Designing a minibinder for a plasmid stabilization protein

A phenylalanine on a helix marks this site on a plasmid stabilization system protein from the Microgenomates group. It belongs to a hydrophobic patch bordered by polar and charged side chains.

Target: MIKKFYYSSQFEKNFSKLEKNLRTEAIEELNSFAENPEQTHYRIHPLRKKFSGWFSMTISPDLLIIFKFTKADHSAVLVHNIGTHEIYLN

Starting 70-residue binder: NEEIDEMLSMLVTGYFSFARIMSTVKRLLKENGLEEAAEEADRIYKEMVDIFGDMIDKAVELEEEEEEEQ

Predicted structure:
């Protein structure tokens, strides 16, 4: 039951440069997350250190999303970035 | 180029928004027993994925051309 998504410009640029099949996988996974966050729980992990308060969502073995909830009831999400595990680096 | 960046942002945001709308419509149609309409919603979704994908590819090509000219 995610009601609203916000996308950073960094996410938008990195998403647009993905191969077409990976863009489709990301869309489908974010849709599944929006409709049933509890069913996608396995893909979601809290992050630590400089990303404390953020989460990752695994899209495929080499593709993940960094996001956070922007409301206490978890109804809104800010999607910060998408890419390989390199997006954890500074 | 700011216009190309804005277009890309709108295309990506629009892509996700349409995907959410079509997924919701398909689900509601199925829940109300409208199976043929739900299948049509699925066909529209897939067609829109292709169309948005092509537009995003084009916008990236335009952005890359602008960067090369600089």
């Amino acid at each position: 039951m995610i009601k609203k998504f916000y996308y950073s410009s960094q996410f938008e640029k990195n998403f647009s440069k993905l191969e077409k099949n990976l863009r489709t996988e990301a869309i489908e996974e974010l849709n599944s997350f929006a409709e049933n966050p509890e069913q996608t729980h396995y893909r979601i992990h809290p992050l630590r250190k400089k990303f404390s308060g953020w989460f990752s969502m695994t899209i495929s073995p080499d593709l993940l999303i960094i996001f956070k909830f922007t409301k206490a009831d978890h109804s809104a999400v800010l999607v910060h970035n998408i890419g390989t595990h390199e997006i954890y680096l500074n | 180029n700011e216009e190309i960046d804005e277009m890309l942002s709108m295309l990506v945001t629009g892509y996700f928004s349409f995907a959410r709308i079509m997924s919701t419509v398909k689900r509601l149609l199925k829940e109300n027993g409208l199976e043929e309409a739900a299948e049509e919603a699925d066909r529209i979704y897939k067609e829109m994925v292709d169309i948005f994908g092509d537009m995003i590819d084009k916008a990236v090509e335009l952005e890359e051309e602008e960067e090369e000219e600089q």

All structures and outcomes here are computed, so each verdict reflects a prediction and not an experiment. Each candidate makes one substitution in the binder's running best, initially the starting design, and only improvements carry forward.

Problem: What does phenylalanine do in place of Asp57, on helix 2?

Solution: It is predicted to weaken binding. Aspartate forms a salt bridge with target Arg23, which a neutral ring cannot replace, and the candidate has no reliable placement.

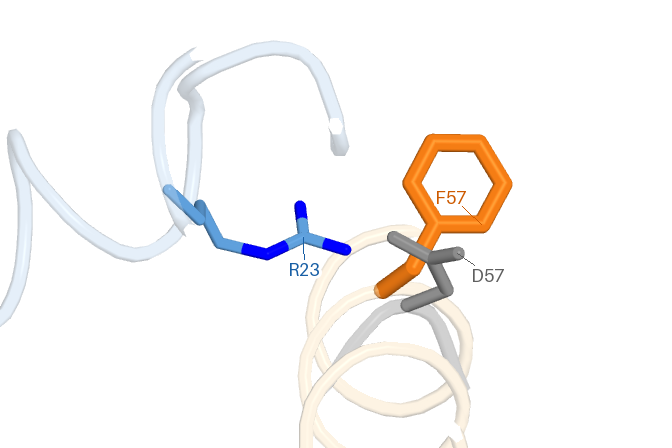
Phenylalanine (orange) in place of Asp57 (gray), with target Arg23 (blue). Each close-up shows one of several predicted models, with close polar atoms joined by dashes; only those that persist from model to model count as bonds in the text.

Problem: How does isoleucine fare in place of Leu8, on helix 1?

Solution: Computed binding is about level. Leucine rests against target Ser16, while isoleucine only grazes it and Glu12, suggesting that this packing contributes little.

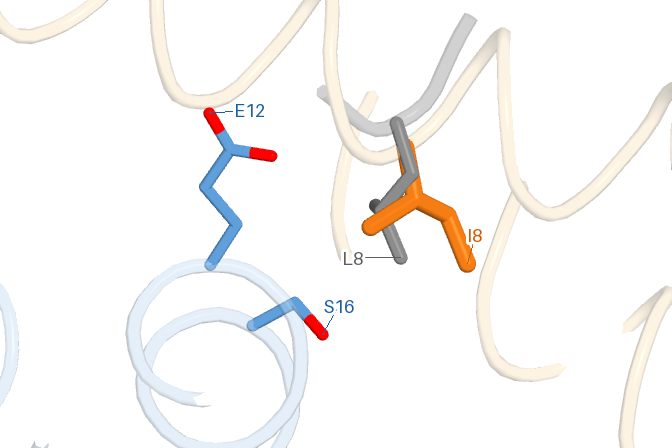
Isoleucine in place of Leu8, with target Glu12 and Ser16.

Problem: What about tyrosine in place of Phe16, on helix 1?

Solution: The modelled interaction gets weaker. Phenylalanine nestles among target Tyr7, Phe11, Phe15, Ile27 and Leu30, whereas tyrosine leaves the binding geometry uncertain. Its added hydroxyl probably suits this greasy patch poorly.

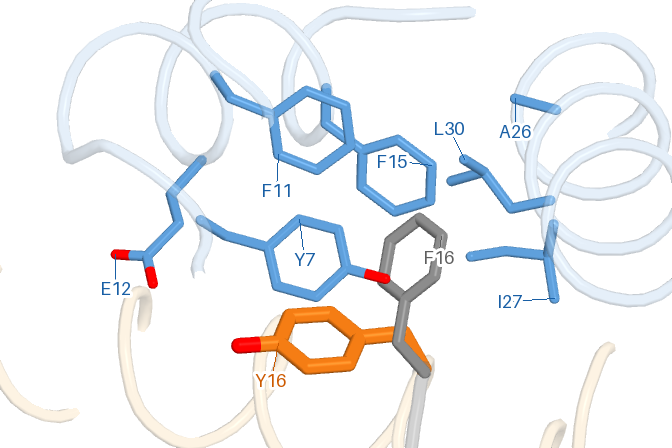
Tyrosine in place of Phe16, with target Tyr7, Phe11, Phe15, Ile27 and Leu30.

Problem: What follows from phenylalanine in place of Tyr45, on helix 2?

Solution: Predicted binding hardly changes. Both rings only skim target Ile27 and Asn31, and tyrosine also brushes Glu28, so the hydroxyl seems dispensable in this design.

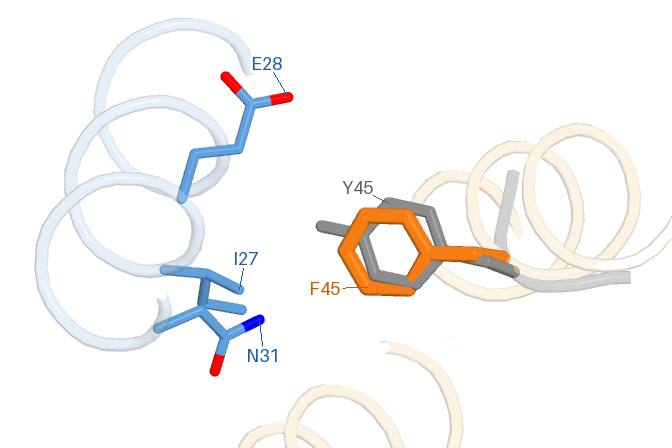
Phenylalanine in place of Tyr45, with target Ile27, Glu28 and Asn31.

Problem: How does alanine fare in place of Asp50, on helix 2?

Solution: It is computed to be roughly neutral. A faint contact with target Lys20 disappears, as does binder Ala19's backbone hydrogen bond to target Asn31. Binder Asp57 gains a salt bridge to Lys20, perhaps compensating.

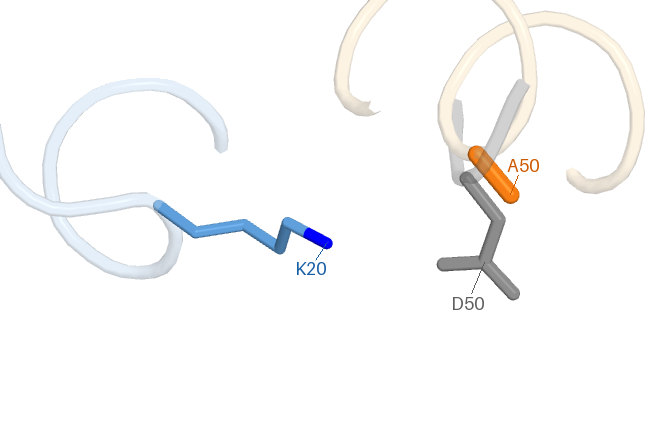
Alanine in place of Asp50, with target Lys20.

Problem: What does asparagine do in place of Ile56, on helix 2?

Solution: The modelled interaction stays much the same. Asparagine keeps isoleucine's packing against target Ser16, hydrogen-bonds to that residue and meets Arg23. Losses elsewhere may offset this: binder Leu8 no longer lies against Ser16, and binder Ala19 loses its bond to target Asn31.

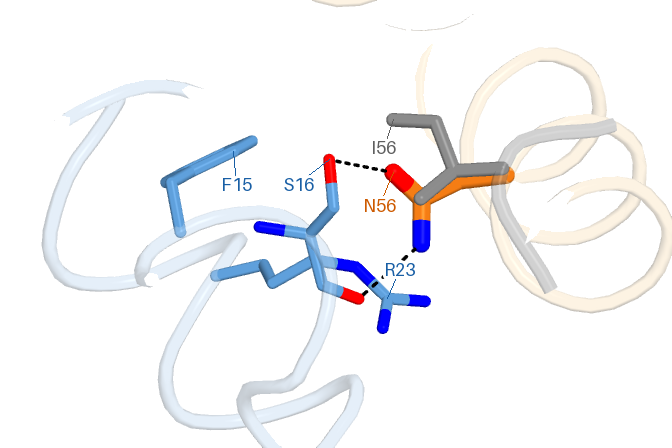
Asparagine in place of Ile56, with target Phe15, Ser16 and Arg23.

Problem: What about leucine in place of Phe16?

Solution: Computed binding goes up sharply, making this the running best. Leucine keeps the contacts with target Tyr7, Phe11, Phe15 and Ile27 but not Leu30. Target Asn31 trades its bond to binder Ala19 for hydrogen bonds from binder Arg20 and Tyr45 and packing from Ser23. A smaller hydrophobic side chain may let the helices settle more snugly.

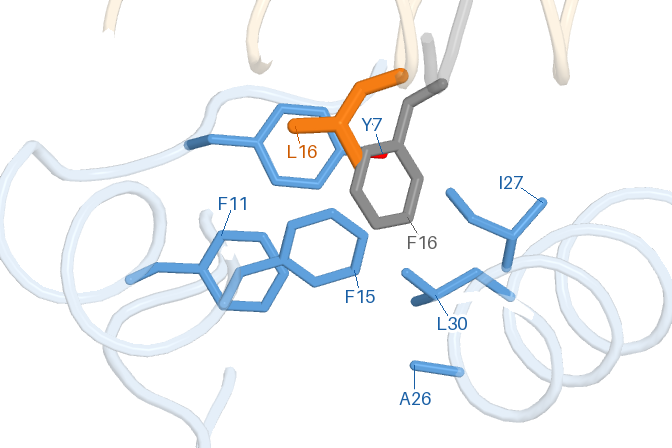
Leucine in place of Phe16, with target Tyr7, Phe11, Phe15, Ile27 and Leu30.

Problem: What follows from tyrosine in place of Ala19, on helix 1?

Solution: This is a far poorer predicted binder. Alanine touches target Ile27, and tyrosine also reaches Glu28 and Asn31. Despite new polar contacts nearby, binder Leu16 loses target Phe11, and binder Tyr45 loses its bond to Asn31. The ring may wedge the surfaces apart.

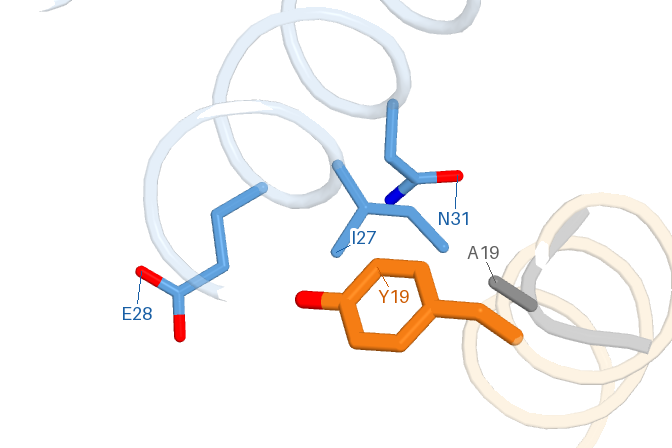
Tyrosine in place of Ala19, with target Ile27, Glu28 and Asn31.

Problem: How does tyrosine fare in place of Asp5, on helix 1?

Solution: Computed binding goes down. Aspartate has no stable partner at this stage, while tyrosine leans on target Lys13. Binder Tyr45 loses its bond to target Asn31, and removing a negative charge near a lysine may also cost something.

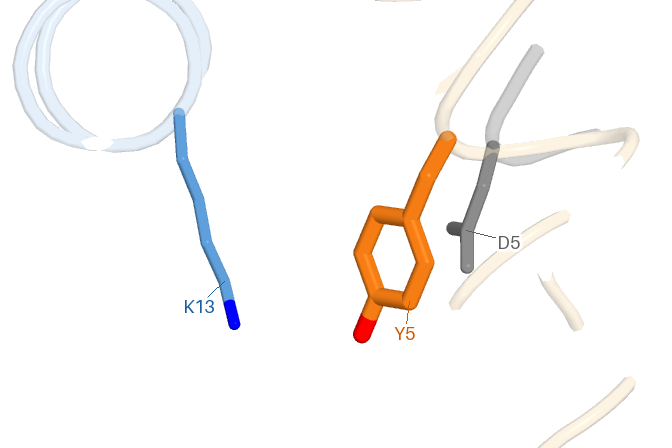
Tyrosine in place of Asp5, with target Lys13.

Problem: What does tyrosine do in place of Ile56?

Solution: It is predicted to weaken binding greatly. Isoleucine now fits against target Ser16 and Arg23, but with tyrosine no dependable complex emerges. Since asparagine is tolerated, bulk is the likelier trouble than polarity.

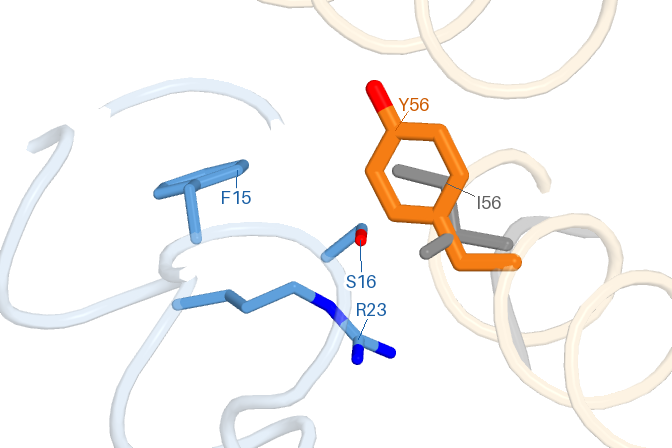
Tyrosine in place of Ile56, with target Phe15, Ser16 and Arg23.

Problem: What about lysine in place of Tyr45?

Solution: The substitution is computed to be unfavorable. Tyrosine now hydrogen-bonds to target Glu28 and Asn31, whereas lysine finds no lasting partner. Binder Arg20 also loses contacts with target Asn31 and Ala34, despite gains elsewhere. Given phenylalanine's earlier result, the ring may matter most.

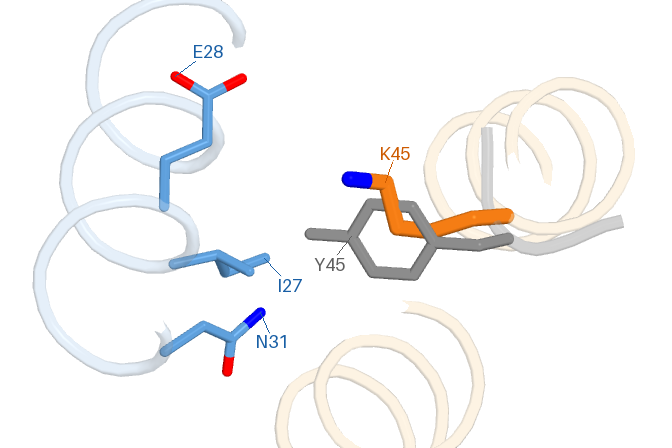
Lysine in place of Tyr45, with target Ile27, Glu28 and Asn31.

Problem: What follows from lysine in place of Leu16?

Solution: The modelled interaction gets much weaker. Leucine's fit among target Tyr7, Phe11, Phe15 and Ile27 gives way to an uncertain placement, probably because burying a charge there is costly.

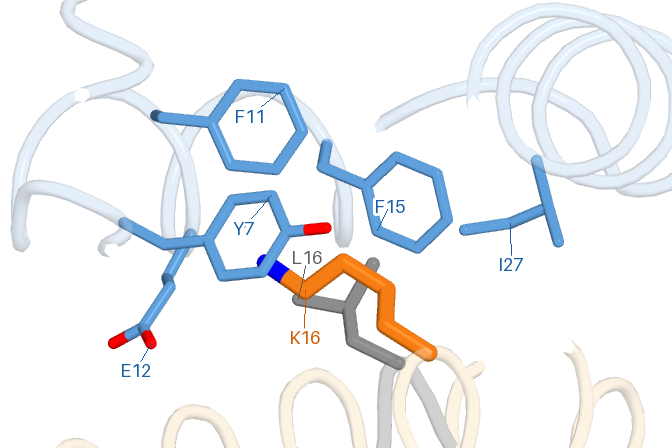
Lysine in place of Leu16, with target Tyr7, Phe11, Phe15 and Ile27.

Problem: How does asparagine fare in place of Gly53, on helix 2?

Solution: It is predicted to strengthen binding and joins Leu16 in the running best. The backbone hydrogen bond to target Arg23 remains, while the new side chain bonds to Arg23 and Thr24 and lies against Lys20. Binder Tyr15 also bonds to Thr24. These gains apparently outweigh losing binder Tyr45's bond to target Asn31 and binder Asp50's salt bridge to Lys20.

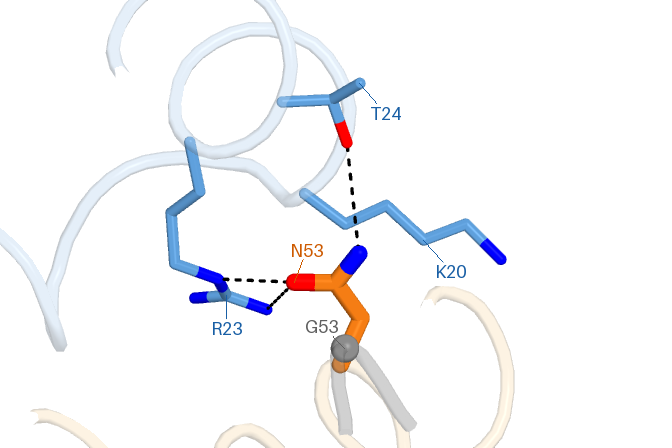
Asparagine in place of Gly53, with target Lys20, Arg23 and Thr24.

Problem: What does glutamine do in place of Tyr15, on helix 1?

Solution: It gives a better predicted binder, which becomes the running best. Glutamine keeps target Ile27 but gives up Phe15 and the hydrogen bond to Thr24. Ile27 now meets binder Tyr45 instead of Leu16 and Ala19, and binder Thr13 switches from hydrogen bonding to packing with target Glu12. These contacts do not clearly explain the gain.

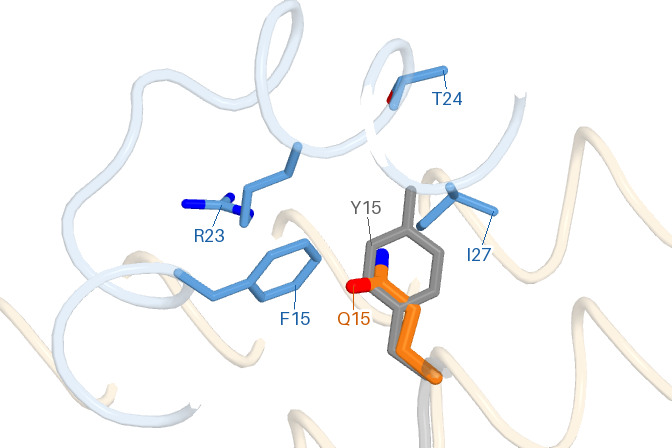
Glutamine in place of Tyr15, with target Phe15, Arg23, Thr24 and Ile27.

Problem: What about tryptophan in place of Asp57?

Solution: Computed binding goes down steeply. The salt bridge to target Arg23 is removed, and the binder cannot be placed with confidence. As with phenylalanine, an aromatic ring seems a poor exchange for the charge.

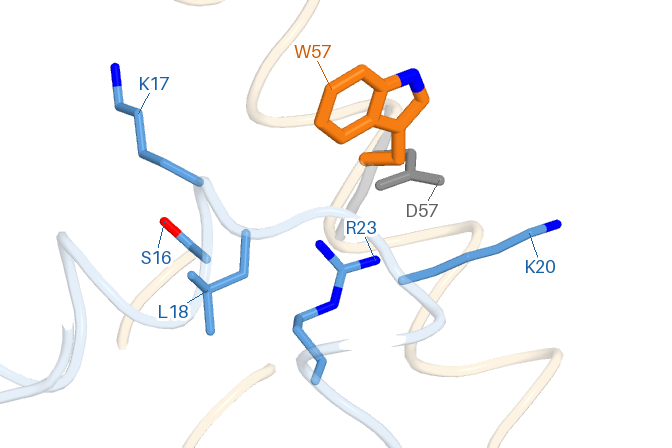
Tryptophan in place of Asp57, overlaid on the earlier design's pose, with target Ser16, Lys20 and Arg23.

Problem: How does methionine fare in place of Leu8?

Solution: Predicted binding is essentially unchanged, so leucine stays. Leucine now only brushes target Lys13 and Ser16. Methionine sits against Ser16, but binder Val12 loses that contact and binder Thr13 loses its packing with target Glu12, apparently an even trade.

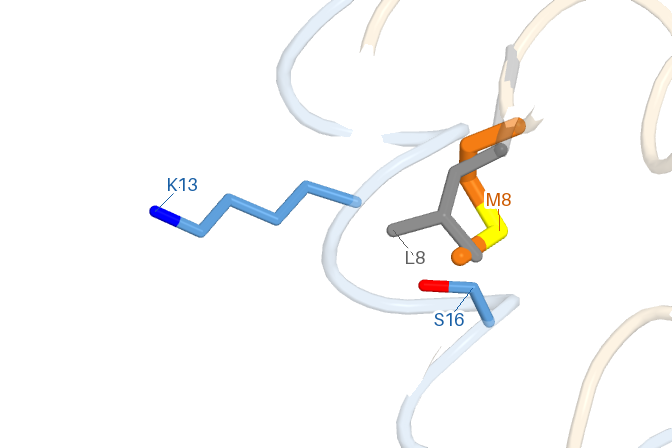
Methionine in place of Leu8, with target Lys13 and Ser16.

Problem: What follows from arginine in place of Gln15?

Solution: It is computed to be strongly unfavorable. Both side chains touch target Ile27, and contacts elsewhere are both gained and lost, leaving the drop unexplained. Repulsion from nearby target Arg23 is one possibility.

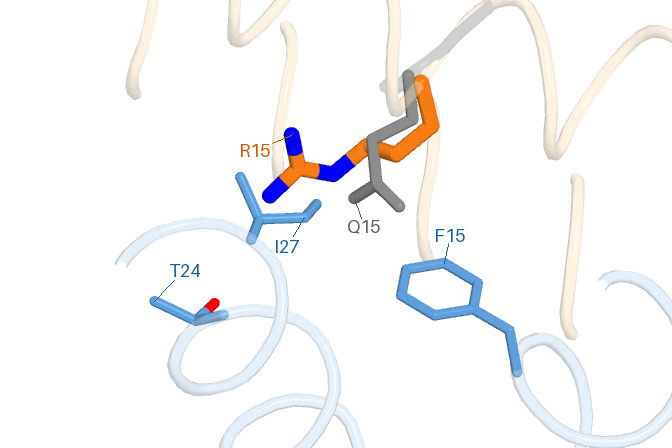
Arginine in place of Gln15, with target Phe15, Thr24 and Ile27.

Problem: What does histidine do in place of Val12, on helix 1?

Solution: The modelled interaction gets far weaker. Valine fits against target Glu12, Phe15 and Ser16, and histidine loses Glu12. Binder Asp5 loses a salt bridge to target Lys13, while binder Thr13 and Leu16 lose packing with target Glu12 and Phe11, respectively. The larger, polar ring may displace the helix.

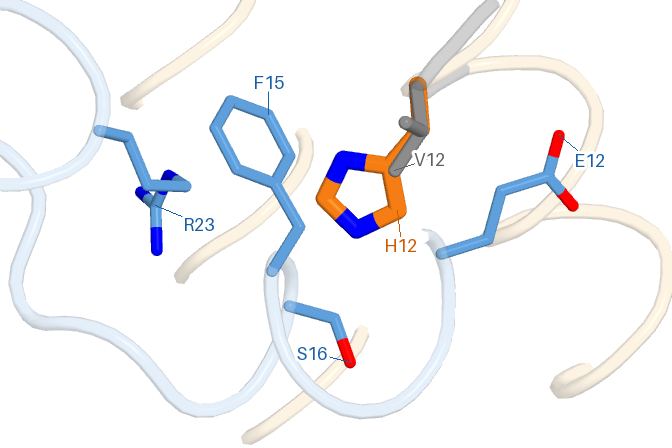
Histidine in place of Val12, with target Glu12, Phe15, Ser16 and Arg23.

The overall best carries leucine in place of Phe16, asparagine in place of Gly53 and glutamine in place of Tyr15. It is a far better predicted binder than the start, with a confidently modelled interface.

Final sequence: NEEIDEMLSMLVTGQLSFARIMSTVKRLLKENGLEEAAEEADRIYKEMVDIFNDMIDKAVELEEEEEEEQ

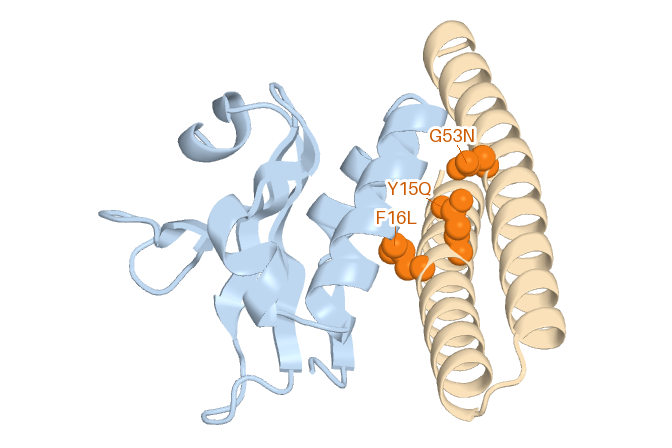
The final complex, with the target pale blue, the binder pale orange and the substituted side chains as orange spheres.

On binder helix 1, the predictions favor compact hydrophobic side chains: Leu16 against target Tyr7, Phe11 and Phe15, with binder Val12 alongside and a small Ala19. They also prefer neutral, polar Gln15 to tyrosine or arginine. On helix 2, they favor Asn53 for hydrogen bonds to target Arg23 and Thr24, acidic Asp57 opposite Arg23, a modest side chain at position 56 and a ring at 45.

Around the rim, the favored design matches charges, with binder Asp5 and Glu63 facing target lysines and binder Arg20 and Arg27 facing target Glu35. Binder position 8 accepts each hydrophobic residue tried. The predictions argue against rings at binder positions 5, 12, 16, 19, 56 and 57, and against positive charge at 15, 16 and 45.